Designing an antibody Fv against ribosomal protein S9

The target is bacterial protein S9, a component of the 30S ribosomal subunit. The site combines helical surface bearing charged and hydrophobic side chains with neighboring loops.

Target sequence: MEKESKPKIKEKFFHGLGRRKRATARVWLFDKKTETNPFTVNEMPIEAYFLGERAKEAYLEPFFTVGISHPLARFTATMKVTGGGKEAQIEAATLAFARSLVDFNETFRPLLSTKGLLRRDPREVERKKPYLRKARKAPQYSKR

Starting Fv: VH: QVQLQQSGPELVRPGASVKMSCKASGYTFTYSEIHWVKQRPGQALEWIGMINPNNGQTTLNQKFRGKATLNVDKSSNTAYMQLSSLTSEDSAVYYCARHLFGTDYWGQGTTLTVSS VL: DIQMTQSPASLSASVGETVTITCRASENVGRLLTWYQQKQGKSPQLLVYNANILKEGVPSRFSGSGSGTQFSLKINSLQPEDFGGYFCQHTDEAPWTFGGGTKLEVK

The predicted pose of the binder on its target:
Amino acid sequence: MEKESKPKIKEKFFHGLGRRKRATARVWLFDKKTETNPFTVNEMPIEAYFLGERAKEAYLEPFFTVGISHPLARFTATMKVTGGGKEAQIEAATLAFARSLVDFNETFRPLLSTKGLLRRDPREVERKKPYLRKARKAPQYSKR
Amino acid sequence: QVQLQQSGPELVRPGASVKMSCKASGYTFTYSEIHWVKQRPGQALEWIGMINPNNGQTTLNQKFRGKATLNVDKSSNTAYMQLSSLTSEDSAVYYCARHLFGTDYWGQGTTLTVSS
Amino acid sequence: DIQMTQSPASLSASVGETVTITCRASENVGRLLTWYQQKQGKSPQLLVYNANILKEGVPSRFSGSGSGTQFSLKINSLQPEDFGGYFCQHTDEAPWTFGGGTKLEVK
């Protein structure tokens, strides 16, 4: 397995990470208009990756909660998801988007928190000390 | 199963006001926008404005400022548009439509006739 | 305001032909361009959003293309049910203006 020497992101982005069961979703949110697909998941358009009306409602709920009703007209998002089934991935993606919106504008935190969109599992709280502190940079992994 | 059911036809006199409704079902009302569109017979569609049902924020086409007022009632999943100071130029079919990835579901239209 | 110029305004074609309808935006709208079909007396129906993504259930003989300011809707092998009105709309910055429409009529 080699090499992943490609430049990834050169624009300011807002990051979110969500987990649900065995699923992990990581989003890079950009406050810009794009001439390509605005929201992608694992290099596919989000509506082709997460099918169905309920999926759309779930992963867009954070945006509507904070008053952004046209996320595809305002933002560009790249998401990587791994693990779990599609339902778990949708829930992880929803949390990742909510956290990226808090990174974008901290004043969104109360709105999202009140709707339960920043909380995963009330019974499992643990604490783990971070080994590395992350700045607002996100490496892209392009090789397998 | 997404449906937008609009109120019935209206016949009103010039100078009056009218309030028409758009009741949504089959989806979560607050997770999309409701748009309003005007179409006079044989003419193109004209965008009136939009409302976010989650928080009631509106954006109006400047052409309809002072003419149209948009509201929602979250408890009944219903959007409303009021048109004021009606003239014959307001005679048209008015559509509501849900926007999520494009305006993917449209109501059946409310016909407004303004006649003396 | 972003203006949408749609052409042609009227188009005659026979069943089985391939037709193309175009829209030009006065400003760059990225891929935020939507196509609708409207039969006489009926509500518009979404065909294509984000320039080239077909709504679920729309026949594959429809296709959209373009980005920025130039967009096309192509209908391959016209069927009898394809005759009617067609409109484009940008969904970038408000107001979300429509093109003037194209009436597709049977020859």

All structures and binding outcomes here are computer predictions, not measurements. Numbering is sequential along each chain. Binder residues carry VH or VL, and all others belong to the target. Each design is made from the baseline, the best design so far.

1. The swaps are VH S32D, VH N54A and VL V29K. VH S32 grazes F64, VH N54 packs on F64 and hydrogen-bonds to its backbone, and VL V29 brushes K33. In this variant, the predicted bond with the target is far weaker than in the baseline. No reliable pose emerges. Placing a charge beside hydrophobic F64 may contribute, but the swaps cannot be separated.

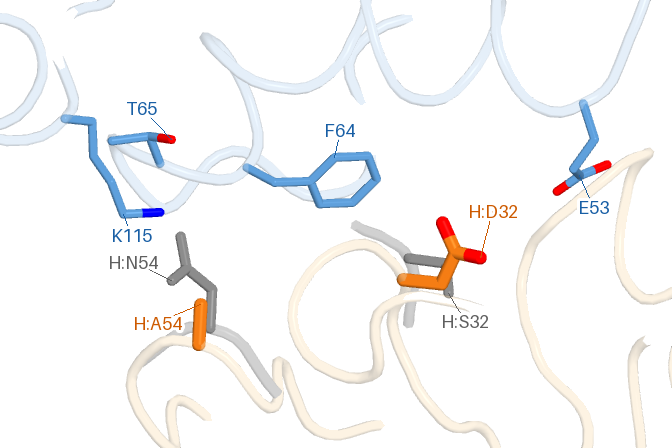
VH N54A and VH S32D overlaid on the baseline pose near E53, F64, T65 and K115, with old side chains gray, new ones orange and target residues blue. In every panel, a dashed line is a polar contact in that particular model; a bond that most other predictions lack is treated as absent in the text.

2. VH Y27D replaces a CDR-H1 tyrosine that only skims E53 and E57. The expected effect on affinity is strongly detrimental, and the model cannot place the Fv with confidence. Such light contact does not explain the loss. The ring may support the loop's shape, and with it the hydrogen bonds from VH T28 to E57.

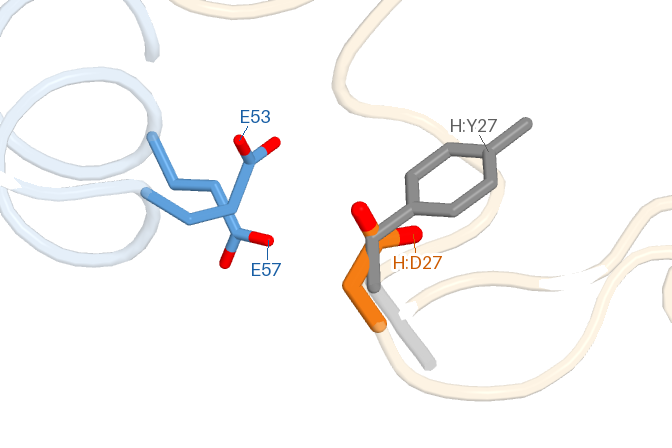
VH Y27D overlaid on the baseline pose, with E53 and E57.

3. VH F101Q comes with VL N28D. VH F101, in CDR-H3, nestles against I46, E47, K56, Y59, L60 and L72, while VL N28 grazes K33. The modelled outcome is a binder likely far looser than the baseline, with no dependable pose. Polar glutamine probably suits this largely hydrophobic patch poorly, though the VL swap may share the blame.

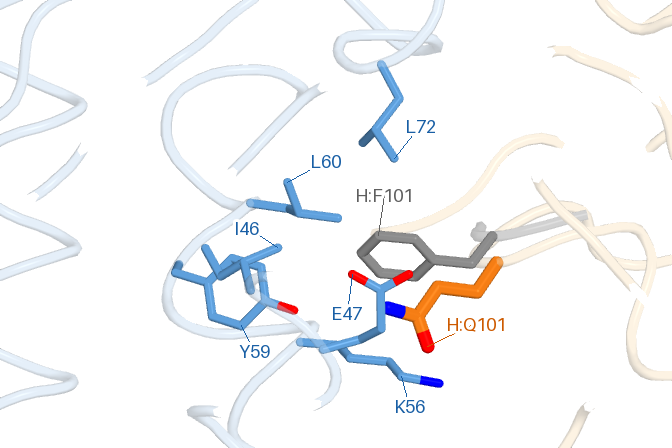
VH F101Q overlaid on the baseline pose, with I46, Y59, L60 and L72.

4. VH E33D shortens a CDR-H1 acid that packs against and hydrogen-bonds to S69 and H70. The predicted bond with the target is about as strong as in the baseline, which stays. Aspartate keeps H70 but lets go of S69, which VH N52 now hydrogen-bonds instead, perhaps compensating.

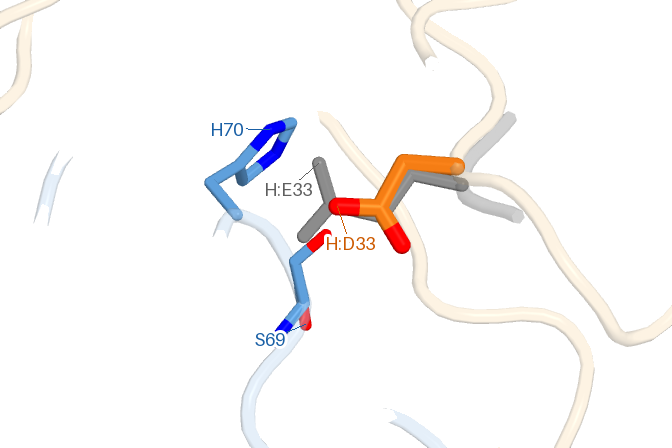
VH E33D with S69 and H70.

5. VH L100W is paired with VL I53S. VH L100 in CDR-H3 rests on K56, L60 and F64, and VL I53 in CDR-L2 lightly touches N37 and E47. The expected effect on affinity is severely detrimental, and no credible pose remains. Tryptophan may be too bulky against the helix, although it is not tested alone.

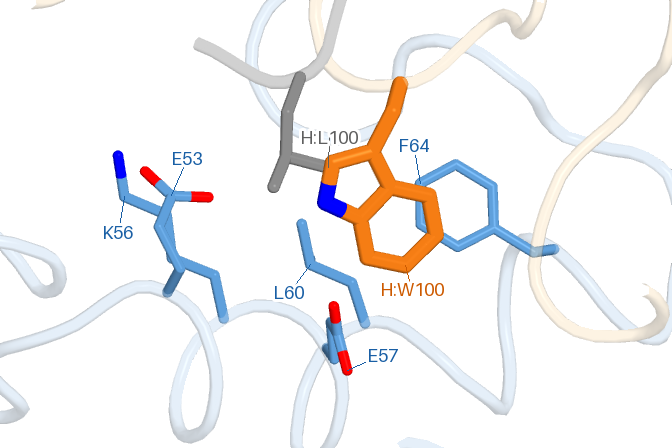
VH L100W with K56, L60 and F64.

6. This design combines VH L100I, VL R31A and VL E56L. VH L100 lies on K56, L60 and F64, VL R31 lies on E35 and T36, and VL E56 has no lasting contact. The model points to a tighter binder than the baseline, and all three swaps carry forward. VH I100 keeps K56, VL A31 keeps E35, and VL L56 grazes L51. Elsewhere, VH D104 gains a salt bridge to K56, VH Y31 reaches F64, and VL Y49 reaches L72. The benefit may come from the interface settling differently, with no one swap clearly responsible.

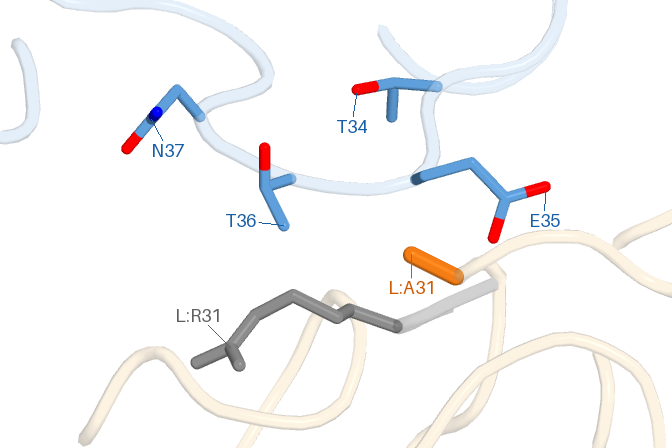
VL R31A with T34, E35, T36 and N37.

7. VH Y31F removes the hydroxyl from a CDR-H1 ring that contacts E57, E61 and F64 and hydrogen-bonds to E61. The computed bond with the target is about as strong as before, so the baseline stands. Phenylalanine still packs on E57 and E61, suggesting that the lost hydrogen bond and F64 contact add little.

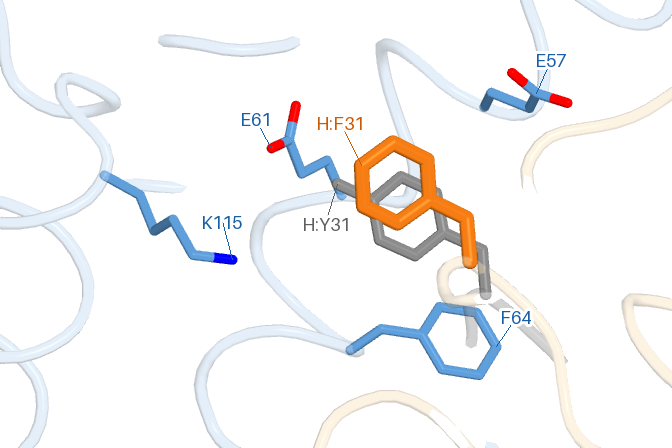
VH Y31F with E57, E61 and F64.

8. The swaps are VH R98L, VH F101L and VL G30M. VH R98 forms a salt bridge with E53 while lying near like-charged K56, VH F101 covers the patch around Y59 and L72, and VL G30 brushes K33 and T34. The expected effect on affinity is heavily detrimental, with no trustworthy pose. Losing the salt bridge or the aromatic ring could each account for it.

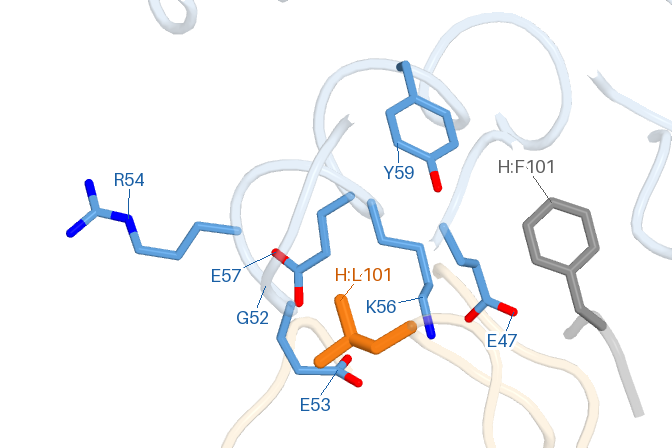
VH F101L overlaid on the baseline pose, with E47, K56 and Y59.

9. VH F101R alone replaces the ring lying against I46, E47, Y59, L60 and L72. The modelled binder is likely far looser than the baseline and finds no convincing pose. Although E47 offers an opposite charge, arginine probably cannot replace a flat, nonpolar ring among these hydrophobic residues.

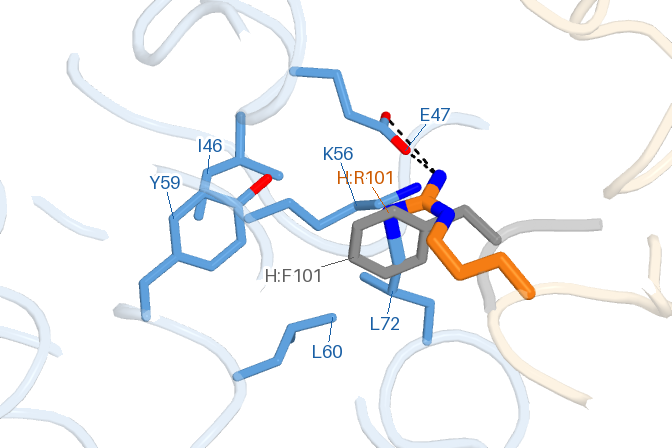
VH F101R with I46, E47, Y59, L60 and L72.

10. VH S32F enlarges a CDR-H1 serine that just reaches F64. In this variant, the predicted bond with the target is stronger, making it the new baseline. The ring packs on K56, E57 and F64, and VH I100 gains L60, F64 and P71. Phenylalanine appears to fill space that serine leaves empty, extending hydrophobic cover along the helix.

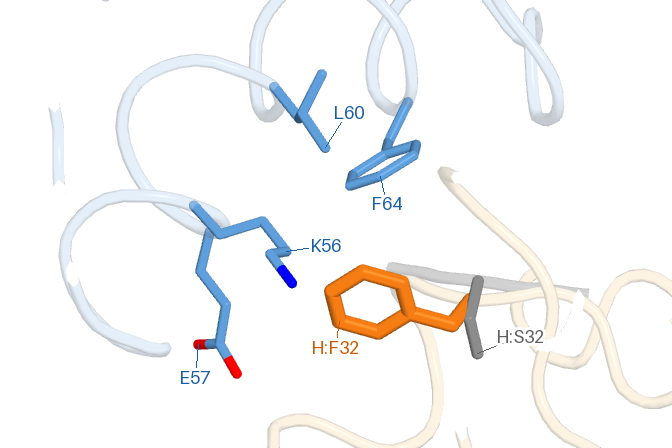
VH S32F with K56, E57, L60 and F64.

11. VH N54R changes a CDR-H2 residue that has no stable contact in the current baseline. The expected effect on affinity is beneficial, and the swap is kept. Arginine hydrogen-bonds to the backbone of F64 and T65 and packs on T65, probably helped by its longer reach. VL A31 gains T34, VL L32 gains L72, and VL T91 makes a backbone hydrogen bond to H70, which VH E33 releases.

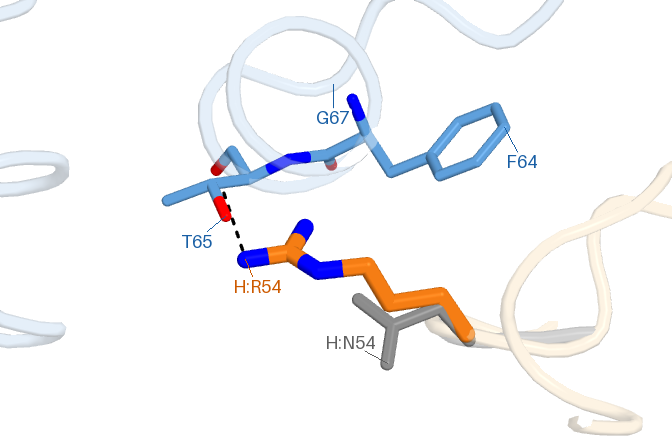
VH N54R with F64, T65 and G67.

12. VH H99Y comes with VL A94Y. VH H99 in CDR-H3 rests on H70, and VL A94 in CDR-L3 makes no regular contact. The modelled binder is likely tighter than the baseline, so both swaps carry forward. VH Y99 still packs on H70, and VL Y94 grazes it. VH E33 returns to H70 from S69, VH Y27 settles on E53, and VH I100 loses P71. A fuller aromatic enclosure of H70 may help, but neither tyrosine can be credited alone.

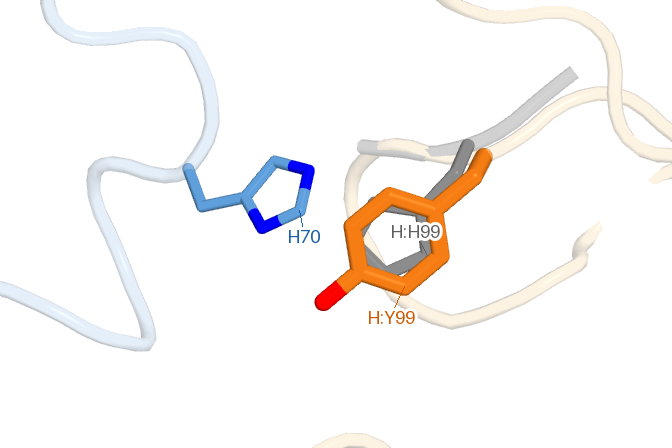
VH H99Y with H70.

13. The swaps are VH E33Y, VL A31H and VL Y94F. VH E33 packs on and hydrogen-bonds to H70, VL A31 touches T36, and VL Y94 skims H70. The predicted bond with the target is much weaker than in the baseline. VH Y33 packs on S69 and H70 without hydrogen-bonding, and VL F94 loses touch. VL H31 bonds to the backbone of T34 and E35, while VH Y27 leaves E53 and VH F32 leaves K56. Crowding near H70 or a shifted pose could be responsible.

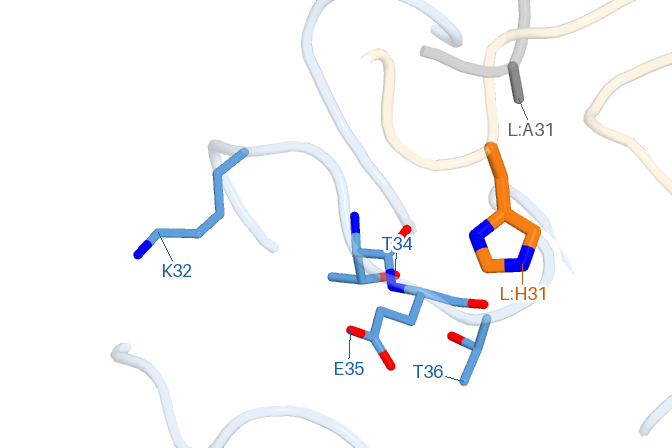
VL A31H with K32, T34, E35 and T36.

14. VL L32M changes a CDR-L1 leucine resting on A73. No real effect on affinity is expected, and the baseline keeps leucine. Methionine makes the same contact, so either nonpolar side chain seems sufficient.

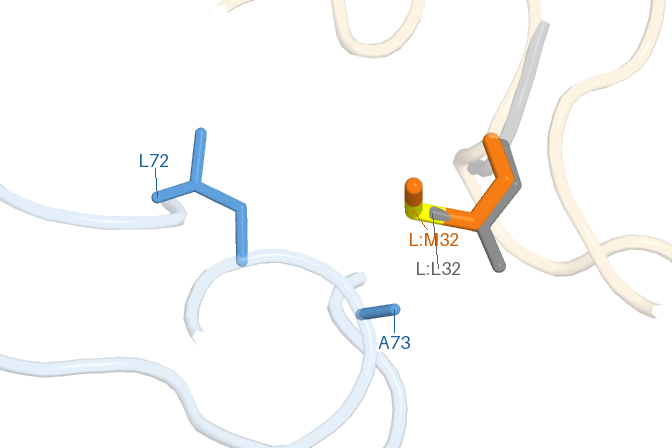
VL L32M with L72 and A73.

15. This design combines VH I100R, VL Y49I and VL L56W. VH I100 packs on L60 and F64, framework residue VL Y49 hydrogen-bonds to E47 and touches L72, and VL L56 rests on A48. The modelled binder is likely far looser than the baseline, with no reliable pose. A charge against hydrophobic residues, the lost hydrogen bond and added bulk are all plausible causes.

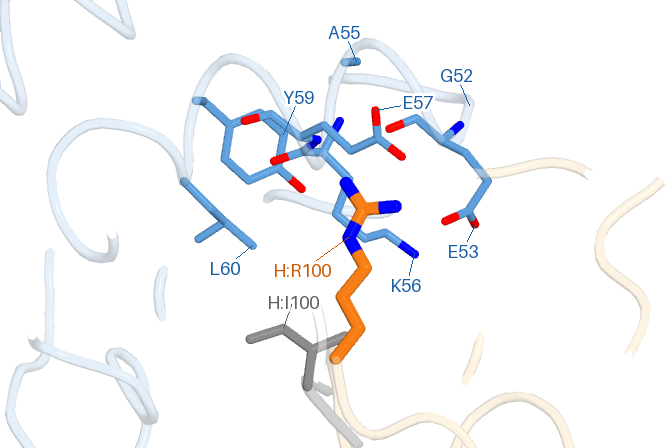
VH I100R overlaid on the baseline pose, with K56, E57, Y59 and L60.

16. VH Y27K replaces the tyrosine now packed on E53. In this variant, the predicted bond with the target is far weaker, and the pose becomes uncertain. Lysine fares badly despite the nearby acids, as aspartate does in design 2. The ring itself therefore seems to matter, perhaps by shaping CDR-H1.

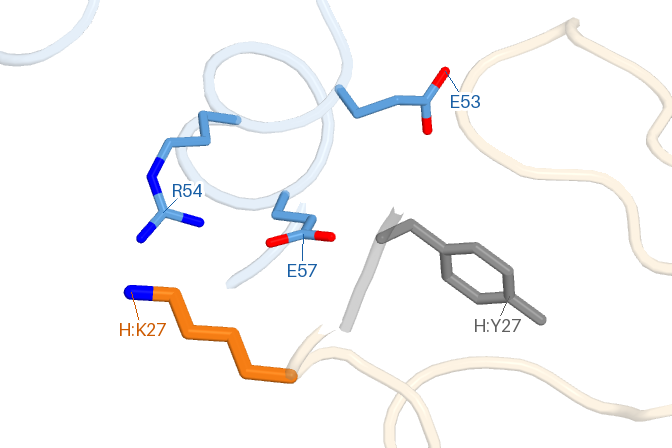
VH Y27K overlaid on the baseline pose, with E53, R54 and E57.

17. The swaps are VH F32L, VH I100L and VL I53V. VH F32 spans K56, E57, L60 and F64, VH I100 touches L60 and F64, and VL I53 lies on P38 and P45. The expected effect on affinity is detrimental. VH L32 keeps only F64, VH L100 adds K56, and VL V53 trades P38 for N37. VH Y27 also loses E53, and VH Y31 its packing on E61. Reduced cover at VH 32 is a likely cause, consistent with design 10, though not isolated here.

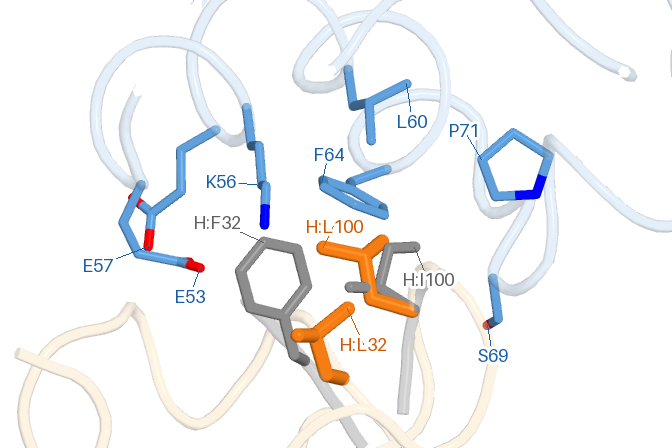
VH I100L and VH F32L with K56, E57, L60 and F64.

The best overall is design 12, predicted to bind far more strongly than the start, with a confidently modelled interface. It carries VH S32F, VH N54R, VH H99Y, VH L100I, VL R31A, VL E56L and VL A94Y.

Final Fv: VH: QVQLQQSGPELVRPGASVKMSCKASGYTFTYFEIHWVKQRPGQALEWIGMINPRNGQTTLNQKFRGKATLNVDKSSNTAYMQLSSLTSEDSAVYYCARYIFGTDYWGQGTTLTVSS VL: DIQMTQSPASLSASVGETVTITCRASENVGALLTWYQQKQGKSPQLLVYNANILKLGVPSRFSGSGSGTQFSLKINSLQPEDFGGYFCQHTDEYPWTFGGGTKLEVK

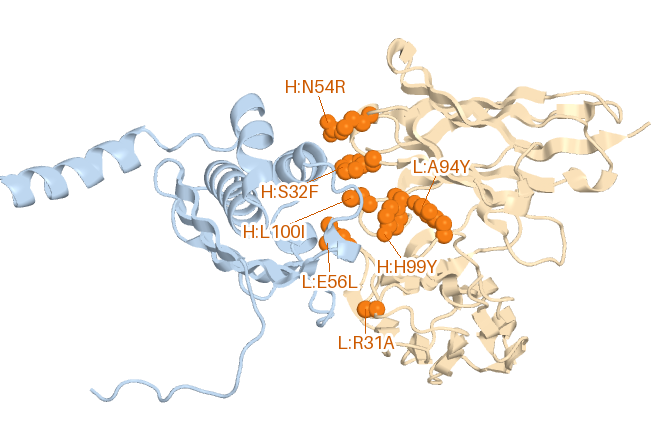
The final complex, with the target pale blue, the binder pale orange and side chains that differ from the start as orange spheres.

The predictions favor aromatic and hydrophobic cover of the target's helical surface: VH F101 against I46, Y59, L60 and L72, VH F32 along K56, E57, L60 and F64, and isoleucine or leucine beside them at VH 100. They also favor tyrosine at VH 27, and a ring at VH 31, where the hydroxyl is optional. H70 is well served by an acid at VH 33, with VH Y99 and VL W96 packed around it.

The best design retains polar links from VH T28 to E57, VH R98 to E53, VH D104 to K56 and VL Y49 to E47, though none is tested alone. Arginine is favored at VH 54, but its backbone bonds do not persist in the final model, where it lies near like-charged K115. VL 32 accepts leucine or methionine.

The predictions argue most clearly against charge at VH 27 and arginine at VH 101, even with acidic target residues nearby. With less certainty, since these swaps come in combinations, they discourage glutamine or leucine at VH 101, tryptophan or arginine at VH 100, aspartate or leucine at VH 32, and tyrosine at VH 33.